User: The target is DNA ligase D 3'-phosphoesterase domain-containing protein.

Target sequence: MDKYRFVVHEHNARRAGLHYDLRLEMDGVLKDWAFRKPLPLEPGVKRYGVQQEDHDLYWLDFEGEIEEGYGAGTMKIWDKGEYEVLERTPDKMVLMFHGSKLKGKYVMLRFKDGWLFFKV

Starting nanobody, numbered sequentially: EVQLVESGGGLVQPGGSLTLSCAASGSSFSLYDMAWYRQAPGKKRELVAGILKDGTKLYMDSVKGRFTISRDNAKNSVYLQMNSLRAEDTAVYYCAAHRKLPGGLFVNYWGQGTLVTVSS

Backbone model:
Amino acid sequence: MDKYRFVVHEHNARRAGLHYDLRLEMDGVLKDWAFRKPLPLEPGVKRYGVQQEDHDLYWLDFEGEIEEGYGAGTMKIWDKGEYEVLERTPDKMVLMFHGSKLKGKYVMLRFKDGWLFFKV
Amino acid sequence: EVQLVESGGGLVQPGGSLTLSCAASGSSFSLYDMAWYRQAPGKKRELVAGILKDGTKLYMDSVKGRFTISRDNAKNSVYLQMNSLRAEDTAVYYCAAHRKLPGGLFVNYWGQGTLVTVSS
Repeated sequence: MDKYRFVVHEHNARRAGLHYDLRLEMDGVLKDWAFRKPLPLEPGVKRYGVQQEDHDLYWLDFEGEIEEGYGAGTMKIWDKGEYEVLERTPDKMVLMFHGSKLKGKYVMLRFKDGWLFFKV
Repeated sequence: EVQLVESGGGLVQPGGSLTLSCAASGSSFSLYDMAWYRQAPGKKRELVAGILKDGTKLYMDSVKGRFTISRDNAKNSVYLQMNSLRAEDTAVYYCAAHRKLPGGLFVNYWGQGTLVTVSS
């Protein structure tokens, strides 16, 4: 059973405002989704997120300041850990999280121009 | 293909300063995100600071306010000004170049490292 790394960054961006970046080590890169609200910790809450460009793996441990340019602001680690892929299709992923906040089974499901993320 | 050579390491007292330089050879330096990493004995290599191809600067919280990264695309060089050095900054410092290739893969090139020792 392969485990992969994840991080959720709380990004207080000066231009885009506060958002949460879910970053999953997948296919040798970080797949990245931006959410306007904290990720759900309990069943019954679905969060809408927009997939962003893939990021280099060096973002996994970043916690600090982005001084200039797009995305300028502060970035704090909201959660990190490992996860497992239970199911994956182009439109759906079922994931098992082993984070400090994200724990248990979650679904990531394509919806409109983005994705829904929720605990089951 | 990029070759990276660090210089400027040495022995310095706590509270002192050093400037690290990284000279890059090869083409297309301006397309690379550049970063400094460090590795203390018995520890994993960790990101210290980065400067993206668009000039965006990143700092880990452990060095924010003490270290300043800069780049000079005309000289194919990256610099790390390290001030207010502490014993915990002792490490081998590595320059790295990161780029996303067409096709979605990331490549990383590493220098040989330069030793910084902060000791009284």

Advisor: All structures and binding outcomes here are computed, not measured.

User: The first round changes the binder by K53S+Y59F: keep or toss?

Advisor: Keep; predicted binding improves, making this the baseline. Position 53 in CDR2 has no stable target contact either way. F59, like the tyrosine, forms a backbone hydrogen bond with target E65 and rests against E67, while binder M60 loses contact with target F62. These contacts don't explain the gain, and neither change can be credited alone.

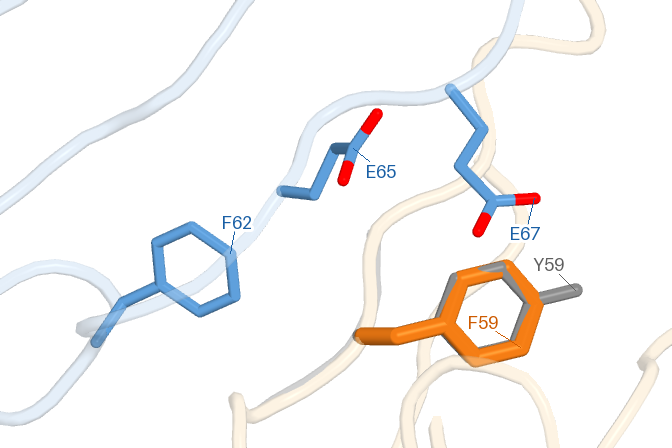
Y59F beside target F62, E65 and E67, with the old side chain gray, the new orange and target residues blue. The close-ups each come from a single predicted structure, whose polar contacts are dashed; a bond that most other predictions lack is treated as absent in the text.

User: Verdict on K57Y?

Advisor: Highly detrimental, by prediction. K57 in CDR2 pairs its backbone with target E67 and E68 and forms a salt bridge with E68. With tyrosine, the binder has no reliable placement, perhaps because this acidic stretch favors a positive charge.

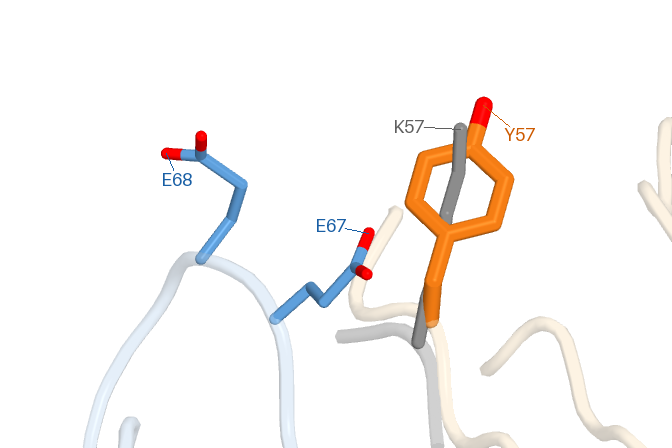
K57Y beside target E67 and E68.

User: Any binding benefit from D33A+F106I?

Advisor: None. It's a large predicted liability. D33 in CDR1 hydrogen-bonds to target Y58, and F106 in CDR3 lies against target V29, D54, H55 and D56. The variant's position is uncertain, and losing either the hydrogen bond or the ring could be responsible.

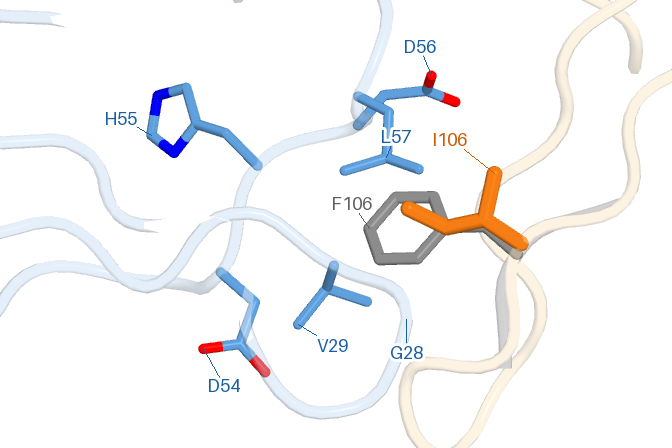
F106I with target V29, D54, H55 and D56.

User: Weaker or stronger: the binder with F106M?

Advisor: Much weaker, as modelled, with no convincing docking. Methionine is hydrophobic too, but its flexible chain probably cannot replace a flat ring against target V29 and D54 through D56.

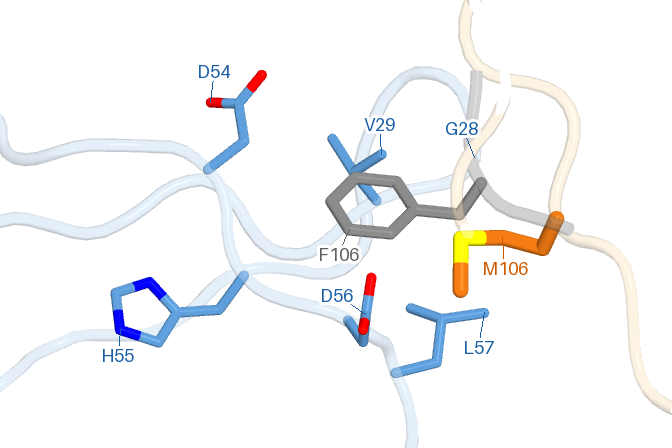
F106M near target V29 and D54 through D56.

User: F106K: keep or toss?

Advisor: Toss; predicted binding worsens sharply, and no dependable complex emerges. Lysine might seem suited to target D54 and D56, but the patch under the phenylalanine appears to need packing more than an opposite charge.

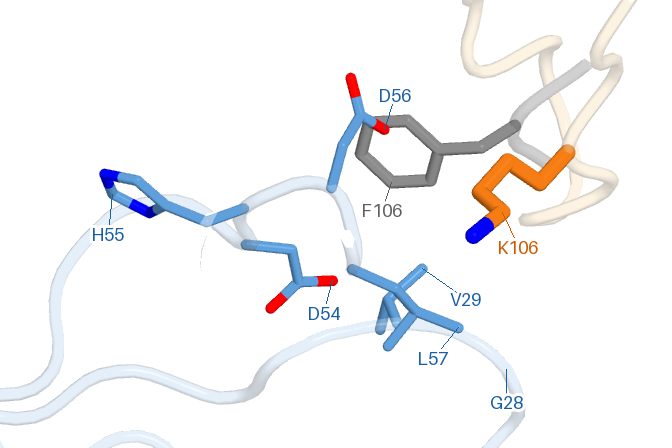
F106K beside target V29, D54, H55 and D56.

User: Verdict on T56F+L58I?

Advisor: Strongly detrimental in the prediction. In CDR2, T56 leans on target E68, and L58 nestles against target W59 and F62. The variant cannot be placed with confidence. A bulky ring at 56 or branching nearer the backbone at 58 could spoil the fit.

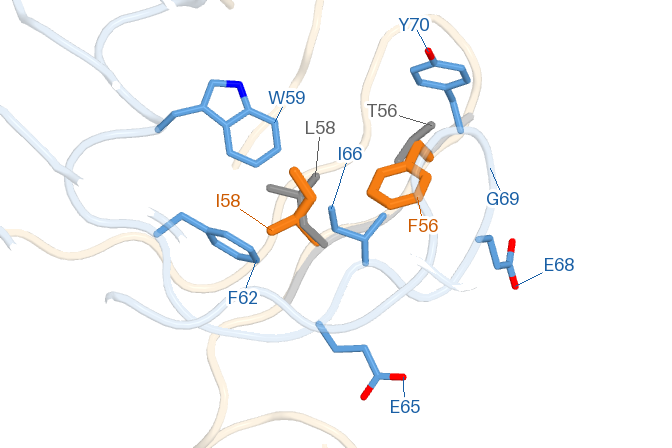
T56F+L58I laid onto the earlier design's pose, near target W59, F62, I66 and E68.

User: Any binding benefit from D33G?

Advisor: None; it's expected to be a major liability, and the binding geometry is unresolved. Glycine has no side chain to hydrogen-bond with target Y58, and it may also loosen CDR1.

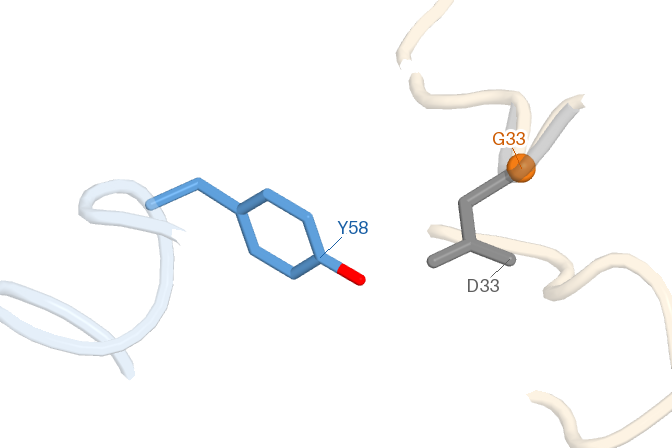
D33G overlaid on the earlier design's pose, with target Y58.

User: Weaker or stronger with D33M?

Advisor: Far weaker, by prediction, again without a trustworthy placement. Methionine offers bulk but is a poor hydrogen-bond partner for target Y58. Together with glycine, it suggests that aspartate's carboxylate is what matters.

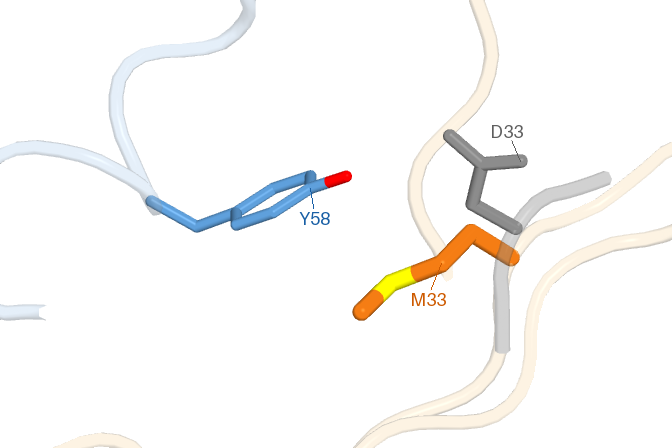
D33M beside target Y58.

User: G103S: keep or toss?

Advisor: Keep; computed binding improves, and G103S joins the baseline. Neither residue at this CDR3 position touches the target consistently, so contacts offer no explanation. Serine may restrain the loop, being less flexible than glycine.

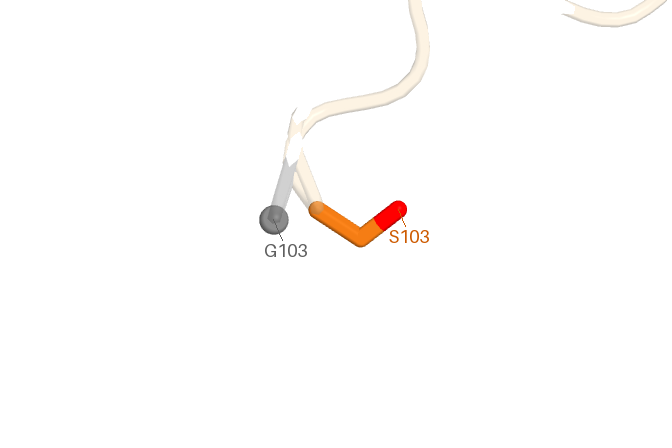
G103S, with no target residue close enough to draw.

User: Verdict on F106L?

Advisor: Very detrimental, as predicted binding goes, and the docking is uncertain. Leucine keeps a hydrophobic side chain but presumably cannot cover target V29 and D54 through D56 as the broader ring does.

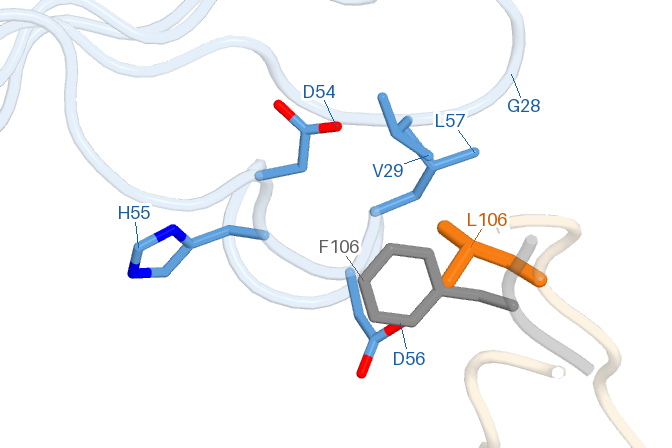
F106L with target V29 and D54 through D56.

User: Any binding benefit from L58W+H98N?

Advisor: None. It's a severe predicted liability, with no reliable bound arrangement. In the baseline, L58 fits against target W59, F62 and I66, while H98 in CDR3 meets target Y58. Tryptophan may crowd the first site, or asparagine may give up ring packing at the second.

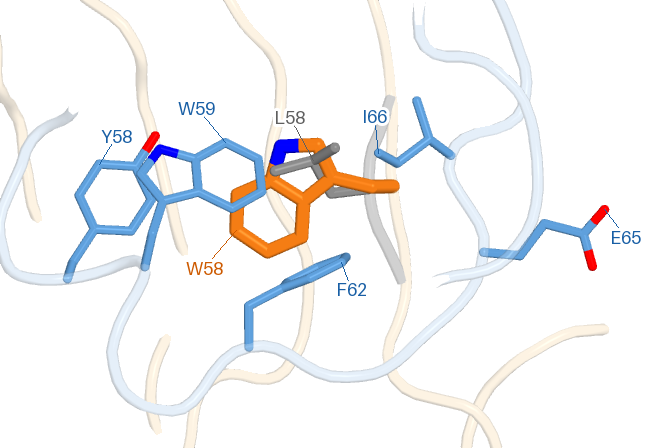
L58W beside target W59, F62 and I66.

User: Weaker or stronger with K100G+F106V?

Advisor: Much weaker in the prediction, which finds no clear placement. Glycine removes the charge behind K100's salt bridge from CDR3 to target E53. Valine offers much less surface than F106 to the patch around target H55. This round cannot separate the two effects.

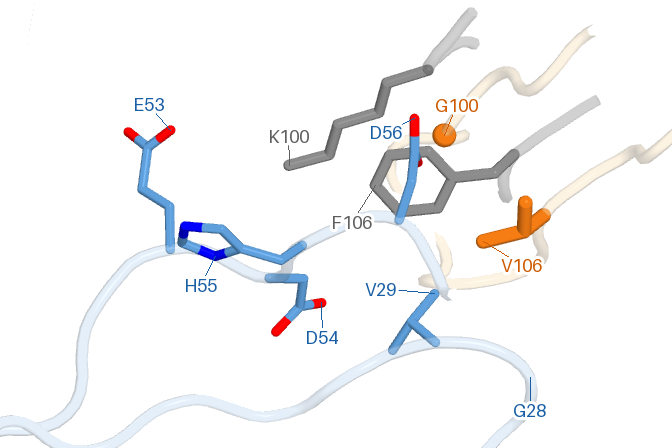
K100G+F106V near target V29 and E53 through D56.

User: G55S+F59T: keep or toss?

Advisor: Toss; modelled binding worsens. Binder position 55 in CDR2 only grazes target E68, before and after. T59 keeps the backbone bond to target E65 but trades packing against E67 for a hydrogen bond, and binder M60 regains target F62. The ring may be worth more than those gains, though G55S could also be at fault.

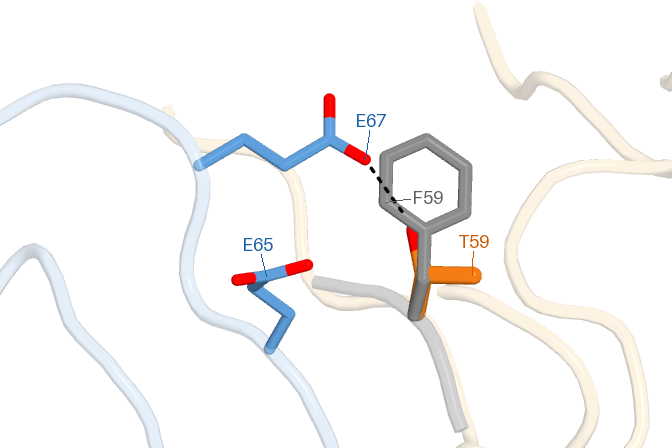
F59T beside target E65 and E67.

User: Verdict on T56H+L58F?

Advisor: Predicted to be highly detrimental, leaving the complex poorly defined. Binder T56 now just brushes target I66 and E68, whereas L58 sits against target W59, F62 and I66. Phenylalanine may overfill that hydrophobic site, but histidine's share is unknown.

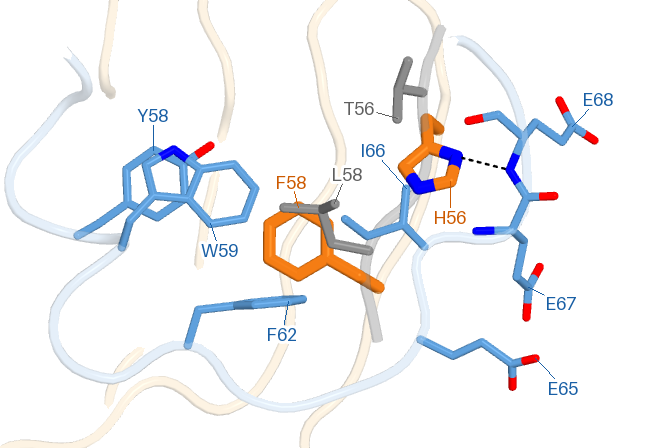
T56H+L58F with target W59, F62, I66 and E68.

User: Any binding benefit from K57N?

Advisor: None; computed binding falls steeply, with no credible docking. In this baseline, K57 shows only a backbone hydrogen bond to target E67, which asparagine could also make. As with tyrosine, the cost may lie in losing a long, positive side chain near the target's glutamates.

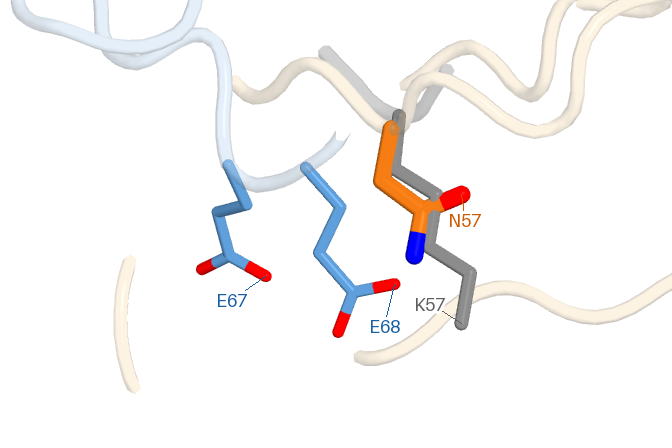
K57N near target E67 and E68.

User: Weaker or stronger with G104Y?

Advisor: Far weaker, as modelled. Both residues at this CDR3 position merely skim target V29, so the contacts don't account for it. The loop may need glycine's small size or backbone freedom.

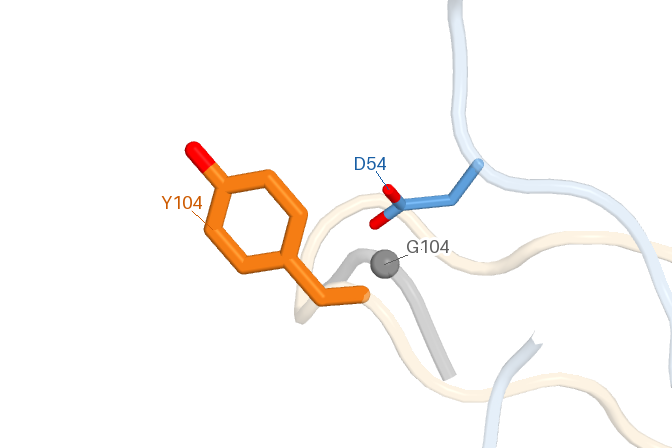
G104Y beside target D54.

User: N108A: keep or toss?

Advisor: Keep; predicted binding improves greatly, and N108A enters the baseline. Neither residue holds a contact with the target, but binder H98 gains a hydrogen bond to target D56, and binder M60 settles against target F62 again. The smaller side chain may act indirectly, letting CDR3 seat better.

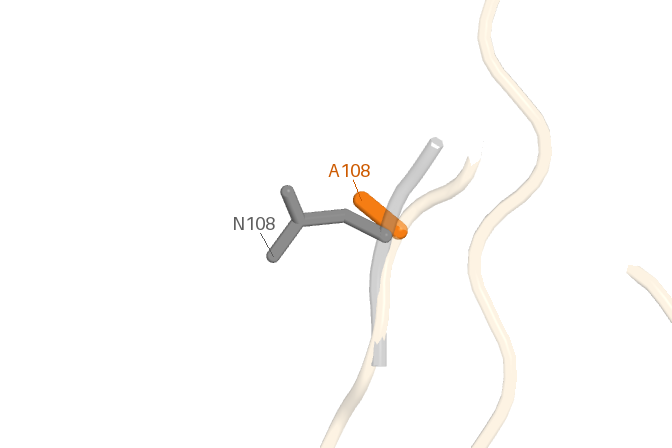
N108A, with no target residue within drawing range.

User: Verdict on L58Y+H98Y?

Advisor: Strongly detrimental, by prediction, and the binder's placement is doubtful. Tyrosine at 58 brings bulk and a hydroxyl where leucine meets target W59, F62 and I66. At 98, it may be too long to reproduce histidine's hydrogen bond to target D56 and packing against Y58. Either could explain the loss.

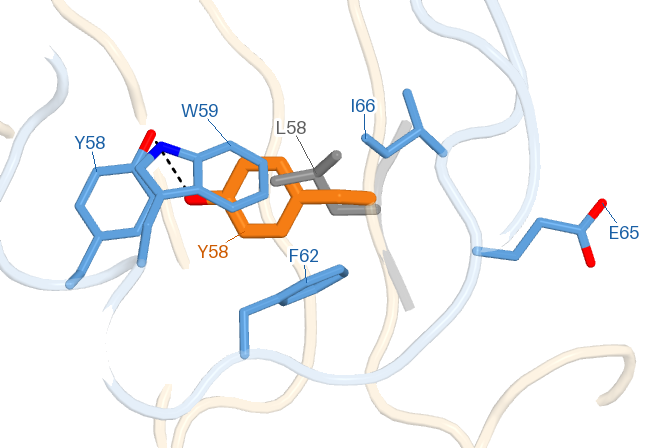
L58Y near target W59, F62 and I66.

User: Which design ranks best overall, and what does this target want?

Advisor: The variant with K53S+Y59F+G103S+N108A, which has a confidently modelled interface and far better predicted binding than the start.

Its sequence: EVQLVESGGGLVQPGGSLTLSCAASGSSFSLYDMAWYRQAPGKKRELVAGILSDGTKLFMDSVKGRFTISRDNAKNSVYLQMNSLRAEDTAVYYCAAHRKLPSGLFVAYWGQGTLVTVSS

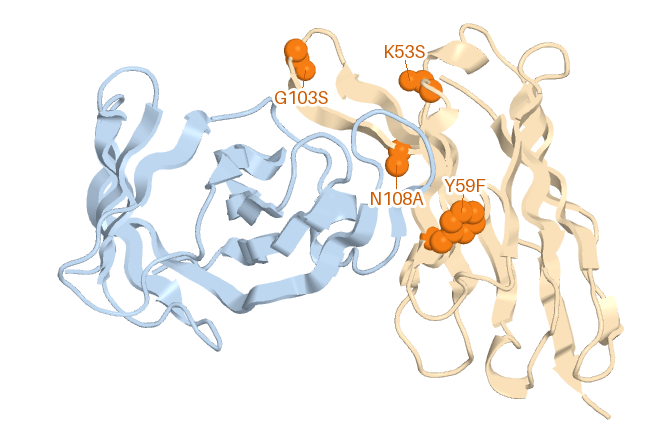
The whole final complex, target pale blue and binder pale orange, with side chains that differ from the start as orange spheres.

The predictions favor backbone pairing from binder K57, F59 and framework D61 to target E67, E65 and E63, respectively, even though D61 brings a like charge near E63. They favor lysine at binder 57 and probably a ring at 59. Alongside, binder L58 supplies medium-sized hydrophobic packing against target W59, F62 and I66, with framework M60 also meeting F62.

Elsewhere, they favor binder D33 as a hydrogen-bond partner for target Y58, binder H98 bridging target D56 and Y58, and the flat ring of binder F106 across target V29 and D54 through D56. The case for L58 and H98 is less direct, since neither is changed alone. Small residues suit the supporting CDR3 positions: S103, G104 and A108.

The predictions argue against non-aromatic replacements at binder 106, removing the charge at 33 or 57, bulk at 104 and, more tentatively, aromatic rings at 58.